# Mutating a nanobody against an MmcQ/YjbR family protein

The target is an MmcQ/YjbR family DNA-binding protein from Alphaproteobacteria.

Target sequence: MTRDEFRTLALSFAGTTQAPHFDRTAFKAKRIFATLAADGRSANLLLTPEEQEFFSAVNPAGFRRLANKWGDQGWTCATLADVDAGLMRDVLAKAWHLASPSKPVRPRRK

Starting nanobody, numbered sequentially along its chain: QVQLVESGGGLVQAGGSLRLSCAASGSLSDSDIAGWYRQAPGKQRELVAAILSEGRLFYADSVKGRFTLSRDNAKNTVYLQMNSLKPEDTAVYYCNVHGSRPYWGQGTQVTVSS

The two are predicted to dock like this:
């Protein structure tokens, strides 16, 4: 997919905004769940380690863990040219869910 | 909360077939990602087959053309039809569903004898 398709798709998730983040564009719900590289060729995605394992197995050409401690925690780099819109929608949905405040309300301990 | 129950494993001769079932206790949606992993003794688990949103299918290269994944939403069940089985397919097979969180079954043993 192209960078413009990625931007449009990321912004389609409820409550998502975009802002500059260093030399990248960040997509944020309650927290940043994706960043788009300045050259528009890659994006970084907030996934769990289990989701990273899954999507890397499904499309090893399109997905790689980041080569740092954030990658060890699940942050995953997508090469946009190697990922179609349907698969990216699945990945972005997982990333957006992880960054969204959907927990049930319960009493806080003091 | 979803509970997954695998069935259909067993002992089969090489070249034979088995059909694994994964029944979910709760509703599965078309947007849920479901699939099968397998783990042989002493090896890392591997993704064997998955159905992604809108019915897209993934198969590992080692099983392409031999295994077929399907979903029956009316029964909340995912099936893995395994044909032309090889001794290398021997493993515990685990059903997995990625809804709002991952759910795993208990596993079903598949043993393929030569």
């Amino acid at each position: 997919m192209t960078r413009d398709e990625f931007r449009t798709l990321a912004l389609s998730f409820a409550g998502t905004t975009q802002a500059p983040h260093f030399d990248r564009t960040a997509f944020k719900a309650k927290r940043i769940f994706a960043t788009l590289a300045a050259d528009g060729r890659s994006a970084n995605l907030l996934l769990t380690p289990e989701e990273q394992e899954f999507f890397s197995a499904v499309n090893p050409a399109g997905f790689r863990r980041l080569a740092n401690k954030w990658g060890d925690q699940g942050w995953t780099c997508a090469t946009l040219a190697d990922v179609d819109a349907g698969l990216m929608r699945d990945v972005l949905a997982k990333a957006w869910h992880l960054a969204s405040p959907s927990k049930p309300v319960r009493p806080r301990r003091k | 909360q979803v509970q997954l129950v695998e069935s259909g494993g067993g002992l089969v001769q090489a070249g034979g077939s088995l059909r694994l079932s994964c029944a979910a206790s709760g509703s599965l949606s078309d947007s849920d990602i479901a699939g099968w992993y397998r783990q042989a003794p002493g090896k890392q688990r591997e993704l064997v087959a998955a159905i992604l949103s809108e019915g897209r299918l993934f198969y590992a290269d080692s099983v392409k053309g031999r295994f077929t994944l399907s979903r029956d939403n009316a029964k909340n069940t995912v099936y893995l039809q395994m044909n032309s089985l090889k001794p290398e397919d021997t493993a515990v097979y685990y059903c997995n569903v990625h809804g709002s969180r991952p759910y795993w079954g208990q596993g079903t043993q598949v043993t393929v004898s030569s």

All structures and binding outcomes here are computed predictions, and none comes from an experiment.

## N96G

What happens when Asn96, in the binder's CDR3 loop, becomes glycine?

The candidate is a poorer predicted binder, so the starting design remains the parent. Asn96 only grazes target Glu50, and glycine makes no lasting contact. Elsewhere, binder His98 gains packing against target Phe54, but framework Trp104 loses its hydrogen bond and packing with target Glu50. The asparagine may therefore matter for how it positions its neighbors.

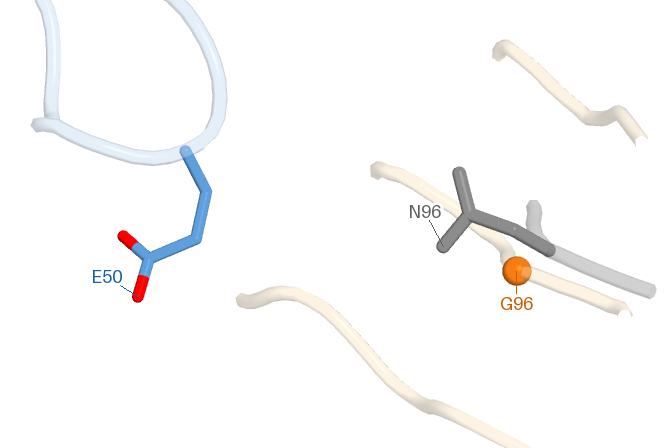
N96G beside target Glu50, with the old side chain in gray, the new residue in orange and the target in blue. Each close-up shows one of several predicted models, with close polar atoms joined by dashes; only those that persist from model to model count as bonds in the text.

## F58W, H98F and S100E

How does the binder fare with tryptophan at CDR2 position 58, plus phenylalanine at 98 and glutamate at 100 in CDR3?

It is a better predicted binder and becomes the parent. Trp58 keeps the packing on target Ala57 and Val58 and, having a ring NH, adds a hydrogen bond to the Val58 backbone. Phe98 retains histidine's contacts with target Glu50 and Lys94 while reaching Glu51 and Phe54, plausibly a good partner for a nonpolar ring. Glu100 forms a backbone hydrogen bond to target His97, which serine only brushed. Any of these could contribute.

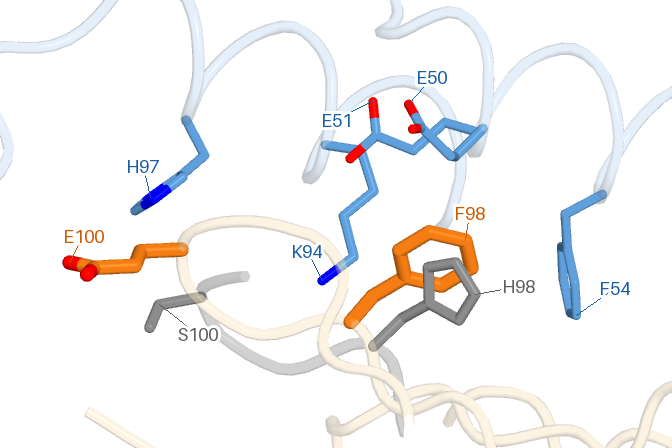
H98F and S100E with target Glu50, Glu51, Phe54, Lys94 and His97.

## G99A

Does adding a methyl group at CDR3 position 99 matter?

Predicted binding is about the same, and the parent is kept. Ala99 makes a backbone hydrogen bond to target Lys94 where glycine had only a glancing contact, but this brings no clear benefit.

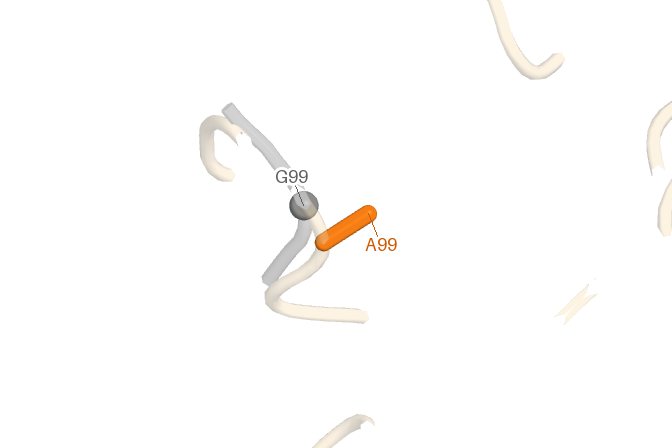
G99A, with no target residue near enough to be drawn.

## P102A

What if alanine replaces Pro102 in CDR3?

The result is a better predicted binder, and Ala102 is carried forward. Proline rests against target Glu50, whereas alanine hardly reaches it, so the contacts do not explain the gain. One possibility is that the loop sits more comfortably without proline's constraint on the backbone.

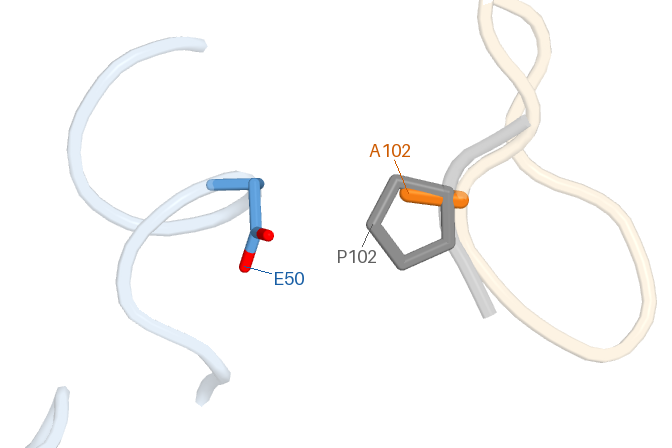
P102A beside target Glu50.

## E54I, G99E and E100Y

What comes of isoleucine at CDR2 position 54, together with glutamate at 99 and tyrosine at 100 in CDR3?

This combination is a poorer predicted binder than the parent and is dropped. Binder Glu54 forms a salt bridge with target Arg89, which uncharged isoleucine cannot replace. Tyr100 packs against target His97 in place of the backbone hydrogen bond, while Glu99 preserves the backbone bond to target Lys94. The lost polar contacts are plausible causes, though their effects cannot be separated.

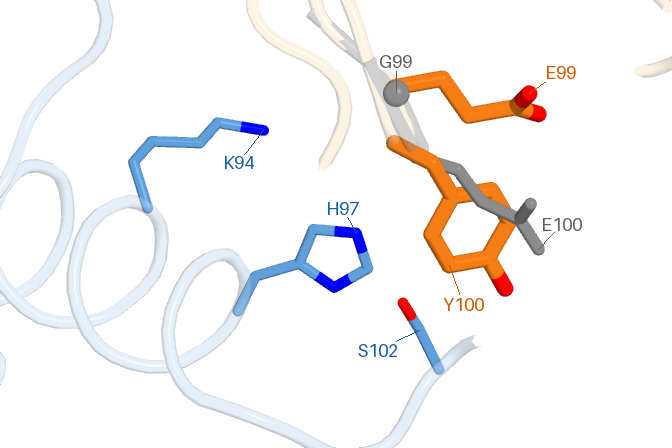
E100Y and G99E with target Lys94, His97 and Ser102.

## L52S, E54D, R56K and N96S

How do smaller side chains at CDR2 positions 52, 54 and 56 and CDR3 position 96 perform?

They make a far poorer predicted binder, and the parent stays. Ser52 gives up leucine's packing on target Phe54 and merely skims Asp90. The shorter Asp54 loses the salt bridge to target Arg89, although Lys56 keeps arginine's bridge to target Asp84. Ser96 loses asparagine's faint contact with target Phe54. Uncovering that aromatic ring may be part of the cost.

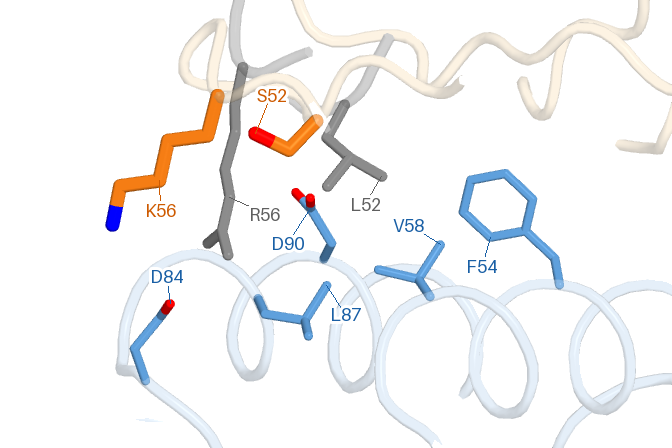
L52S and R56K with target Phe54, Val58, Asp84, Leu87 and Asp90.

## L52H, W58G, F98E and E100T

What follows when CDR2 takes histidine at 52 and glycine at 58, and CDR3 takes glutamate at 98 and threonine at 100?

The candidate is a much poorer predicted binder and is discarded. It cannot be placed reliably on the target, so its contacts are unknown. In the parent, Leu52 and Phe98 cover target Phe54, Trp58 covers target Ala57 and Val58, and the Glu100 backbone bonds to target His97. The mutations remove much of this nonpolar surface, and Glu98 might also be repelled by target Glu50 and Glu51.

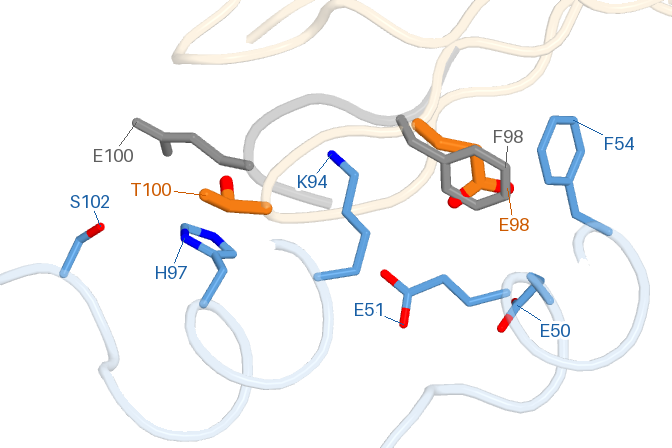
F98E and E100T, laid onto the parent's pose, with target Glu50, Glu51, Phe54, Lys94 and His97.

## I33L, A34I, G99A and E100D

What is the effect of leucine at 33 and isoleucine at 34 in CDR1, with alanine at 99 and aspartate at 100 in CDR3?

Together they give a better predicted binder, which becomes the parent. Leu33 keeps isoleucine's packing on target Phe54, Phe55 and Asp90 and extends it to Lys94. Ile34, like alanine, only grazes target Phe54, and binder positions 99 and 100 retain their backbone bonds to target Lys94 and His97. Leucine's different branching may fit this patch better, but the mutation is not tested alone.

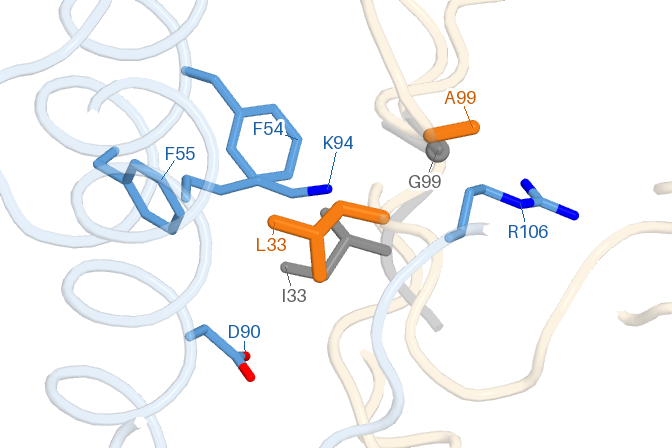
I33L and G99A with target Phe54, Phe55, Asp90, Lys94 and Arg106.

## D32T, I34V and A50V

How does the binder respond to threonine at 32 and valine at 34 in CDR1, plus valine at 50 in CDR2?

It becomes a far poorer predicted binder, so none is kept. Position 32 stays off the target, Val34 loses a faint touch on target Phe54, and Val50 packs on that ring as alanine did. Binder Tyr37 shifts from target Glu53 to Phe54, binder Leu52 reaches target Leu87, and binder Asp100 loses its bond to target His97. Extra bulk beside the ring may be shifting the whole interface.

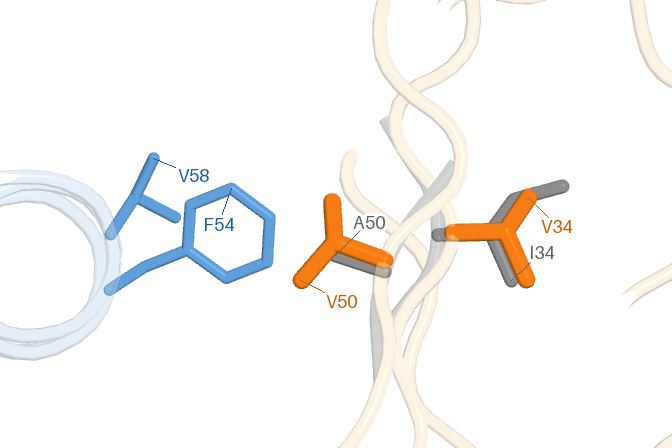
A50V and I34V with target Phe54 and Val58.

## S31Y, L33F and D100E

What do aromatic rings at CDR1 positions 31 and 33 do, alongside a return to glutamate at CDR3 position 100?

A much poorer predicted binder results, and the parent stands. Phe33 contacts the same target residues as leucine, Tyr31 loses serine's light contact with target Lys94, and Glu100 no longer hydrogen-bonds to target His97. Glutamate made that bond in an earlier parent, so its loss here may reflect an adjustment to the new rings.

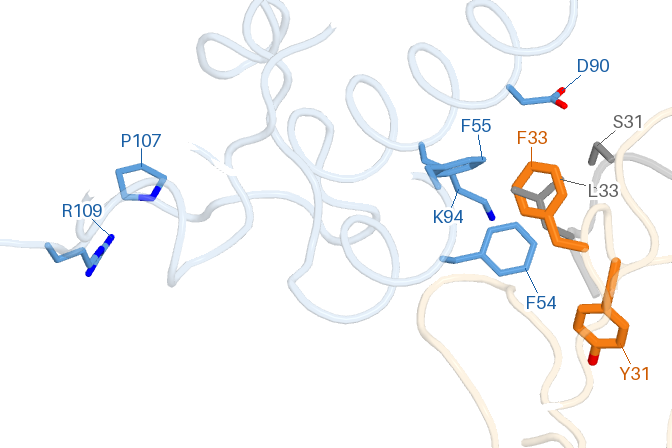
L33F and S31Y with target Phe54, Phe55, Asp90 and Lys94.

## S29F, D32S and R56K

What about phenylalanine at 29 and serine at 32 in CDR1, with lysine at 56 in CDR2?

This is a comparable predicted binder, and it does not replace the parent. Neither CDR1 position holds a target contact before or after. In this parent, Arg56 packs on target Gly86, bonds to its backbone and pairs with target Asp90. Lys56 pairs with target Asp84 instead, suggesting that either acid can serve a positive charge here. Framework Arg45 also loses its packing on target Glu53.

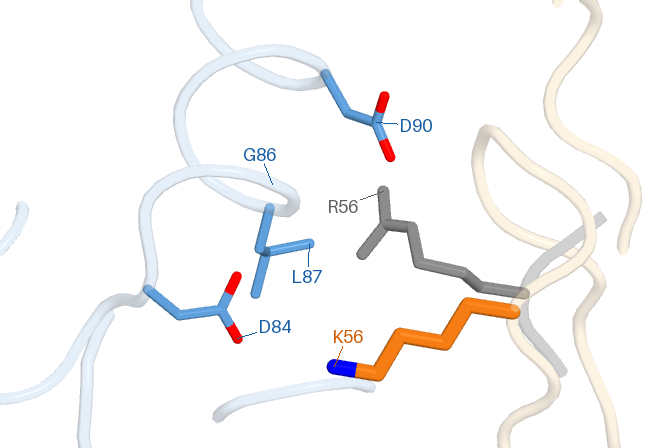
R56K with target Asp84, Gly86, Leu87 and Asp90.

## S29P, D100E and A102R

How does proline at CDR1 position 29 combine with glutamate at 100 and arginine at 102 in CDR3?

The candidate is a far poorer predicted binder and is set aside. Position 29 remains out of contact, and Glu100 loses the bond to target His97. Arg102 packs on target Glu50 and forms a salt bridge with Glu53, but framework Arg45 loses its own bridge and packing with Glu53. Binder Tyr37 switches from packing on that glutamate to hydrogen-bonding it. The new arginine appears to displace an existing partner.

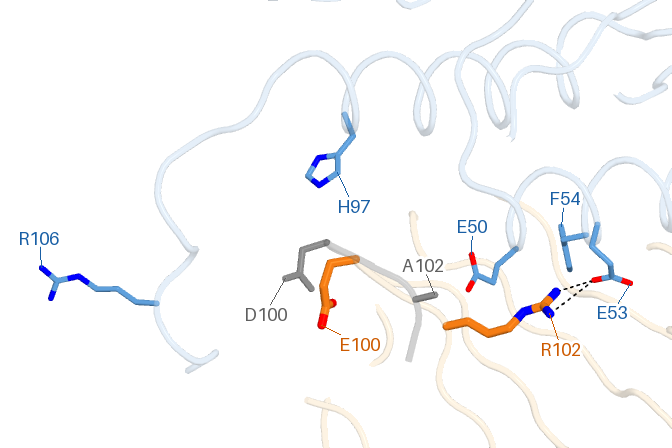
A102R and D100E with target Glu50, Glu53, Phe54, His97 and Arg106.

## L33Y, W58Y and N96R

What happens with tyrosines at CDR1 position 33 and CDR2 position 58, and arginine at CDR3 position 96?

These yield a much poorer predicted binder, leaving the parent in place. Tyr33 adds hydrogen bonding to target Asp90, but binder Ser53 loses its backbone bond to that residue. Arg96 packs on target Glu50 and pairs with Glu53, which framework Arg45 again lets go. Tyr58 still rests on target Val58 but loses the hydrogen bond and the Ala57 contact. The new polar contacts seem to come at the expense of established ones.

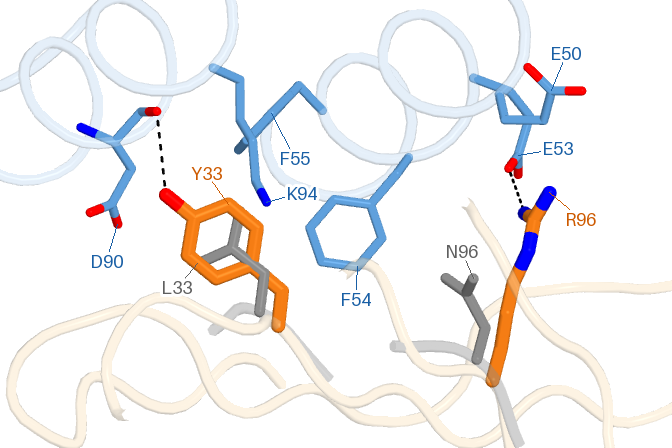
L33Y and N96R with target Glu50, Glu53, Phe54, Phe55, Asp90 and Lys94.

## W58F

Does restoring phenylalanine at CDR2 position 58 change anything?

The candidate is about as good a predicted binder as the parent, which keeps Trp58. Phe58 packs on target Val58 without the hydrogen bond or the Ala57 contact, and binder Tyr37 and Arg45 stop packing on target Glu53. Tryptophan's hydrogen bond thus looks dispensable in this setting.

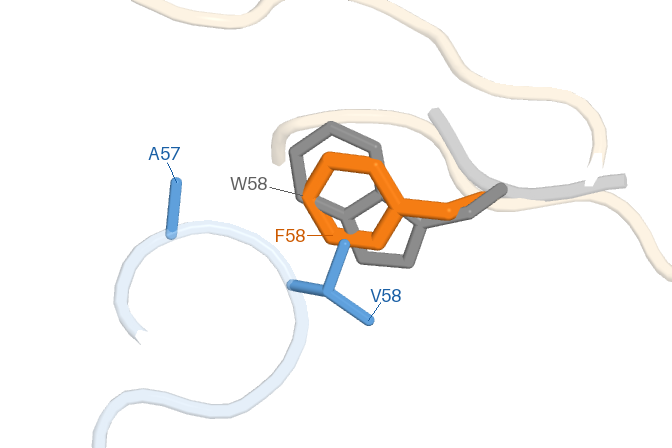
W58F with target Ala57 and Val58.

## F98Y

What does a hydroxyl on the ring of CDR3 Phe98 do?

It leaves predicted binding essentially level, and Phe98 stays. Tyrosine keeps the packing on target Glu50, Glu51 and Phe54 and the backbone bond to Lys94. Binder Ala102 gains packing on target Glu50, while binder Asp100 loses its bond to target His97. The ring common to both residues probably does the work.

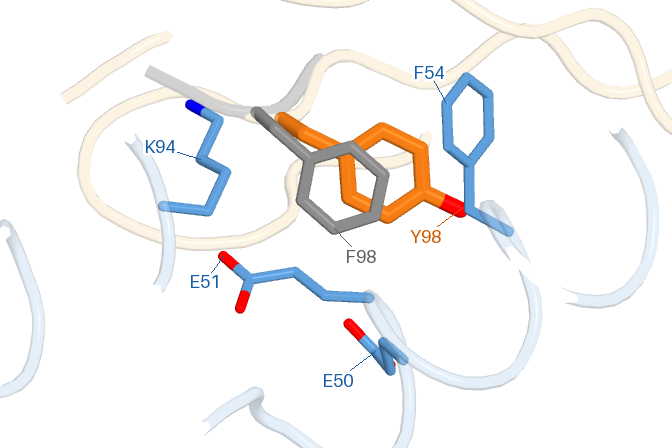
F98Y with target Glu50, Glu51, Phe54 and Lys94.

## A102L

How does the larger leucine do at CDR3 position 102?

It gives neither a better nor a poorer predicted binder, so Ala102 remains. Leucine packs on target Glu50, but binder Trp104 loses its hydrogen bond there and binder Tyr37 comes off target Glu53. Since packing on Glu50 is tolerated, the earlier gain from P102A more likely came from removing proline than from shrinking the side chain.

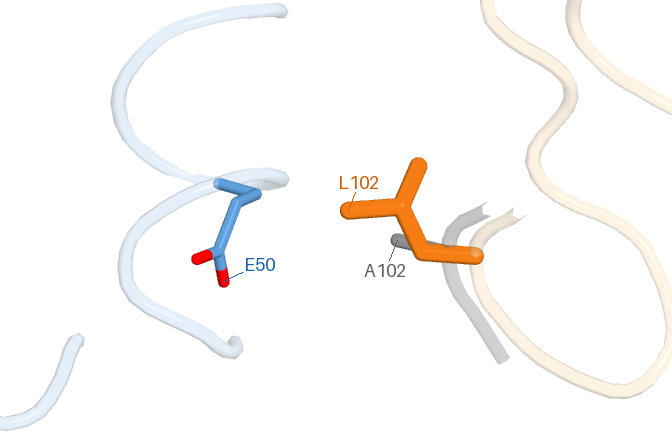
A102L beside target Glu50.

## D32T, L33Y and L52F

What if CDR1 carries threonine at 32 and tyrosine at 33, while CDR2 carries phenylalanine at 52?

This is a far poorer predicted binder and is not kept. Position 32 still makes no lasting contact, and both rings keep the leucines' partners, with Tyr33 adding a bond to the backbone of target Asp90. However, binder Ser53 loses its backbone bond to Asp90, and binder Trp104 its bond to target Glu50. Larger side chains around target Phe54 may keep other residues from settling.

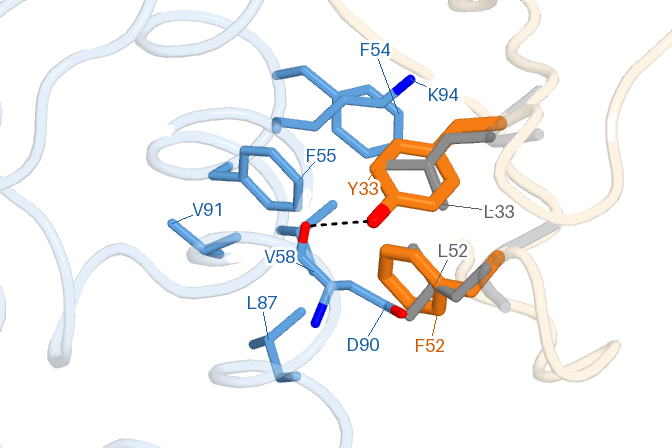
L33Y and L52F with target Phe54, Phe55, Val58, Asp90 and Lys94.

## A99V

What changes with a branched valine at CDR3 position 99?

The candidate is a similar predicted binder, and Ala99 is retained. The bond to target Lys94 persists, and binder Ala102 gains packing on target Glu50. Position 99 bonds through its backbone, which may explain why glycine, alanine and valine behave alike.

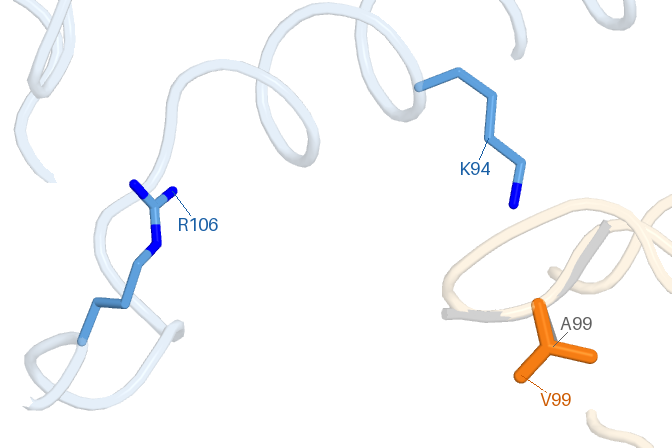
A99V with target Lys94 and Arg106.

## L33F, I34T and S53F

How do phenylalanine at 33 and threonine at 34 in CDR1 fare with phenylalanine at 53 in CDR2?

They produce a much poorer predicted binder, and the parent is unchanged. Phe33 keeps leucine's partners, while Thr34 loses a slight contact with target Phe54. Binder Phe53 lies against target Asp90 without serine's hydrogen bonds, and binder Asp100 loses its bond to target His97. Replacing a carboxylate's polar partner with a nonpolar ring is probably costly, though the other mutations may share the blame.

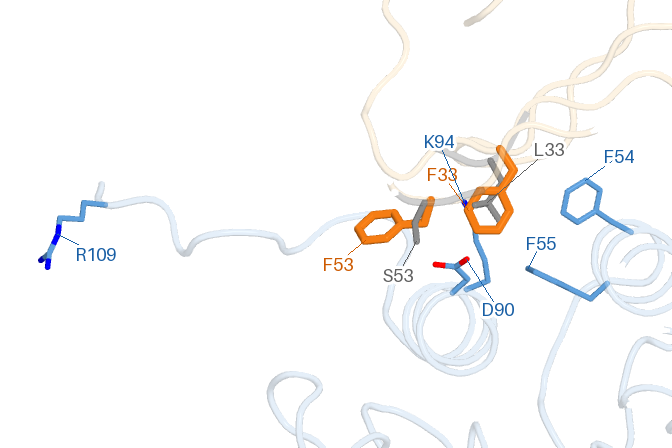
L33F and S53F with target Phe54, Phe55, Asp90, Lys94 and Arg109.

## The final design and what the target wants

The best design overall is the candidate made by I33L, A34I, G99A and E100D. It differs from the start by I33L, A34I, F58W, H98F, G99A, S100D and P102A, and is a far better predicted binder with a confidently modelled interface.

Final sequence: QVQLVESGGGLVQAGGSLRLSCAASGSLSDSDLIGWYRQAPGKQRELVAAILSEGRLWYADSVKGRFTLSRDNAKNTVYLQMNSLKPEDTAVYYCNVFADRAYWGQGTQVTVSS

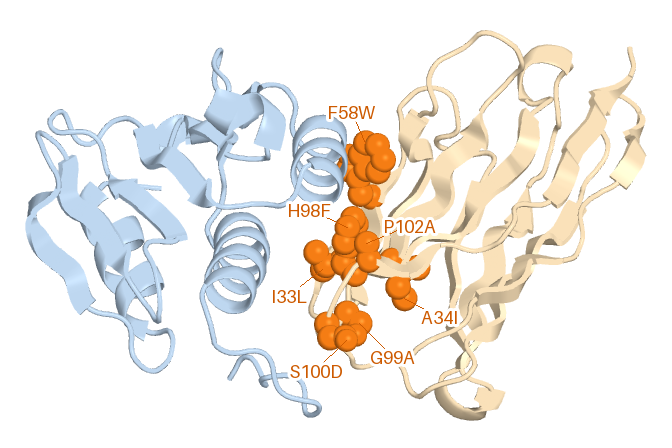
The final complex, with the target in pale blue, the binder in pale orange and the side chains that differ from the start as orange spheres.

The predictions favor a close-fitting nonpolar cover for target Phe54, built from binder Leu33, Leu47, Ala50, Leu52 and Phe98. Position 98 accepts phenylalanine or tyrosine, and position 58 accepts tryptophan or phenylalanine against target Val58.

Around this core, they favor keeping the polar pairings: binder Arg45 with target Glu53, binder Ser53 with target Asp90, binder Trp104 with target Glu50, and a positive side chain at binder position 56 near target Asp84 or Asp90. CDR3 positions 99 and 100 reach target Lys94 and His97 through their backbones, and 99 tolerates several small residues. That loop does best with Asn96 retained and alanine or leucine in place of Pro102.

The predictions disfavor glycine at binder position 96. They also weigh against aromatic rings at 33 or 53, extra bulk at 50 or 52, polar replacements for Leu52, an acid at 98, and arginines at 96 or 102 that compete with Arg45, although each of these appears only alongside other mutations.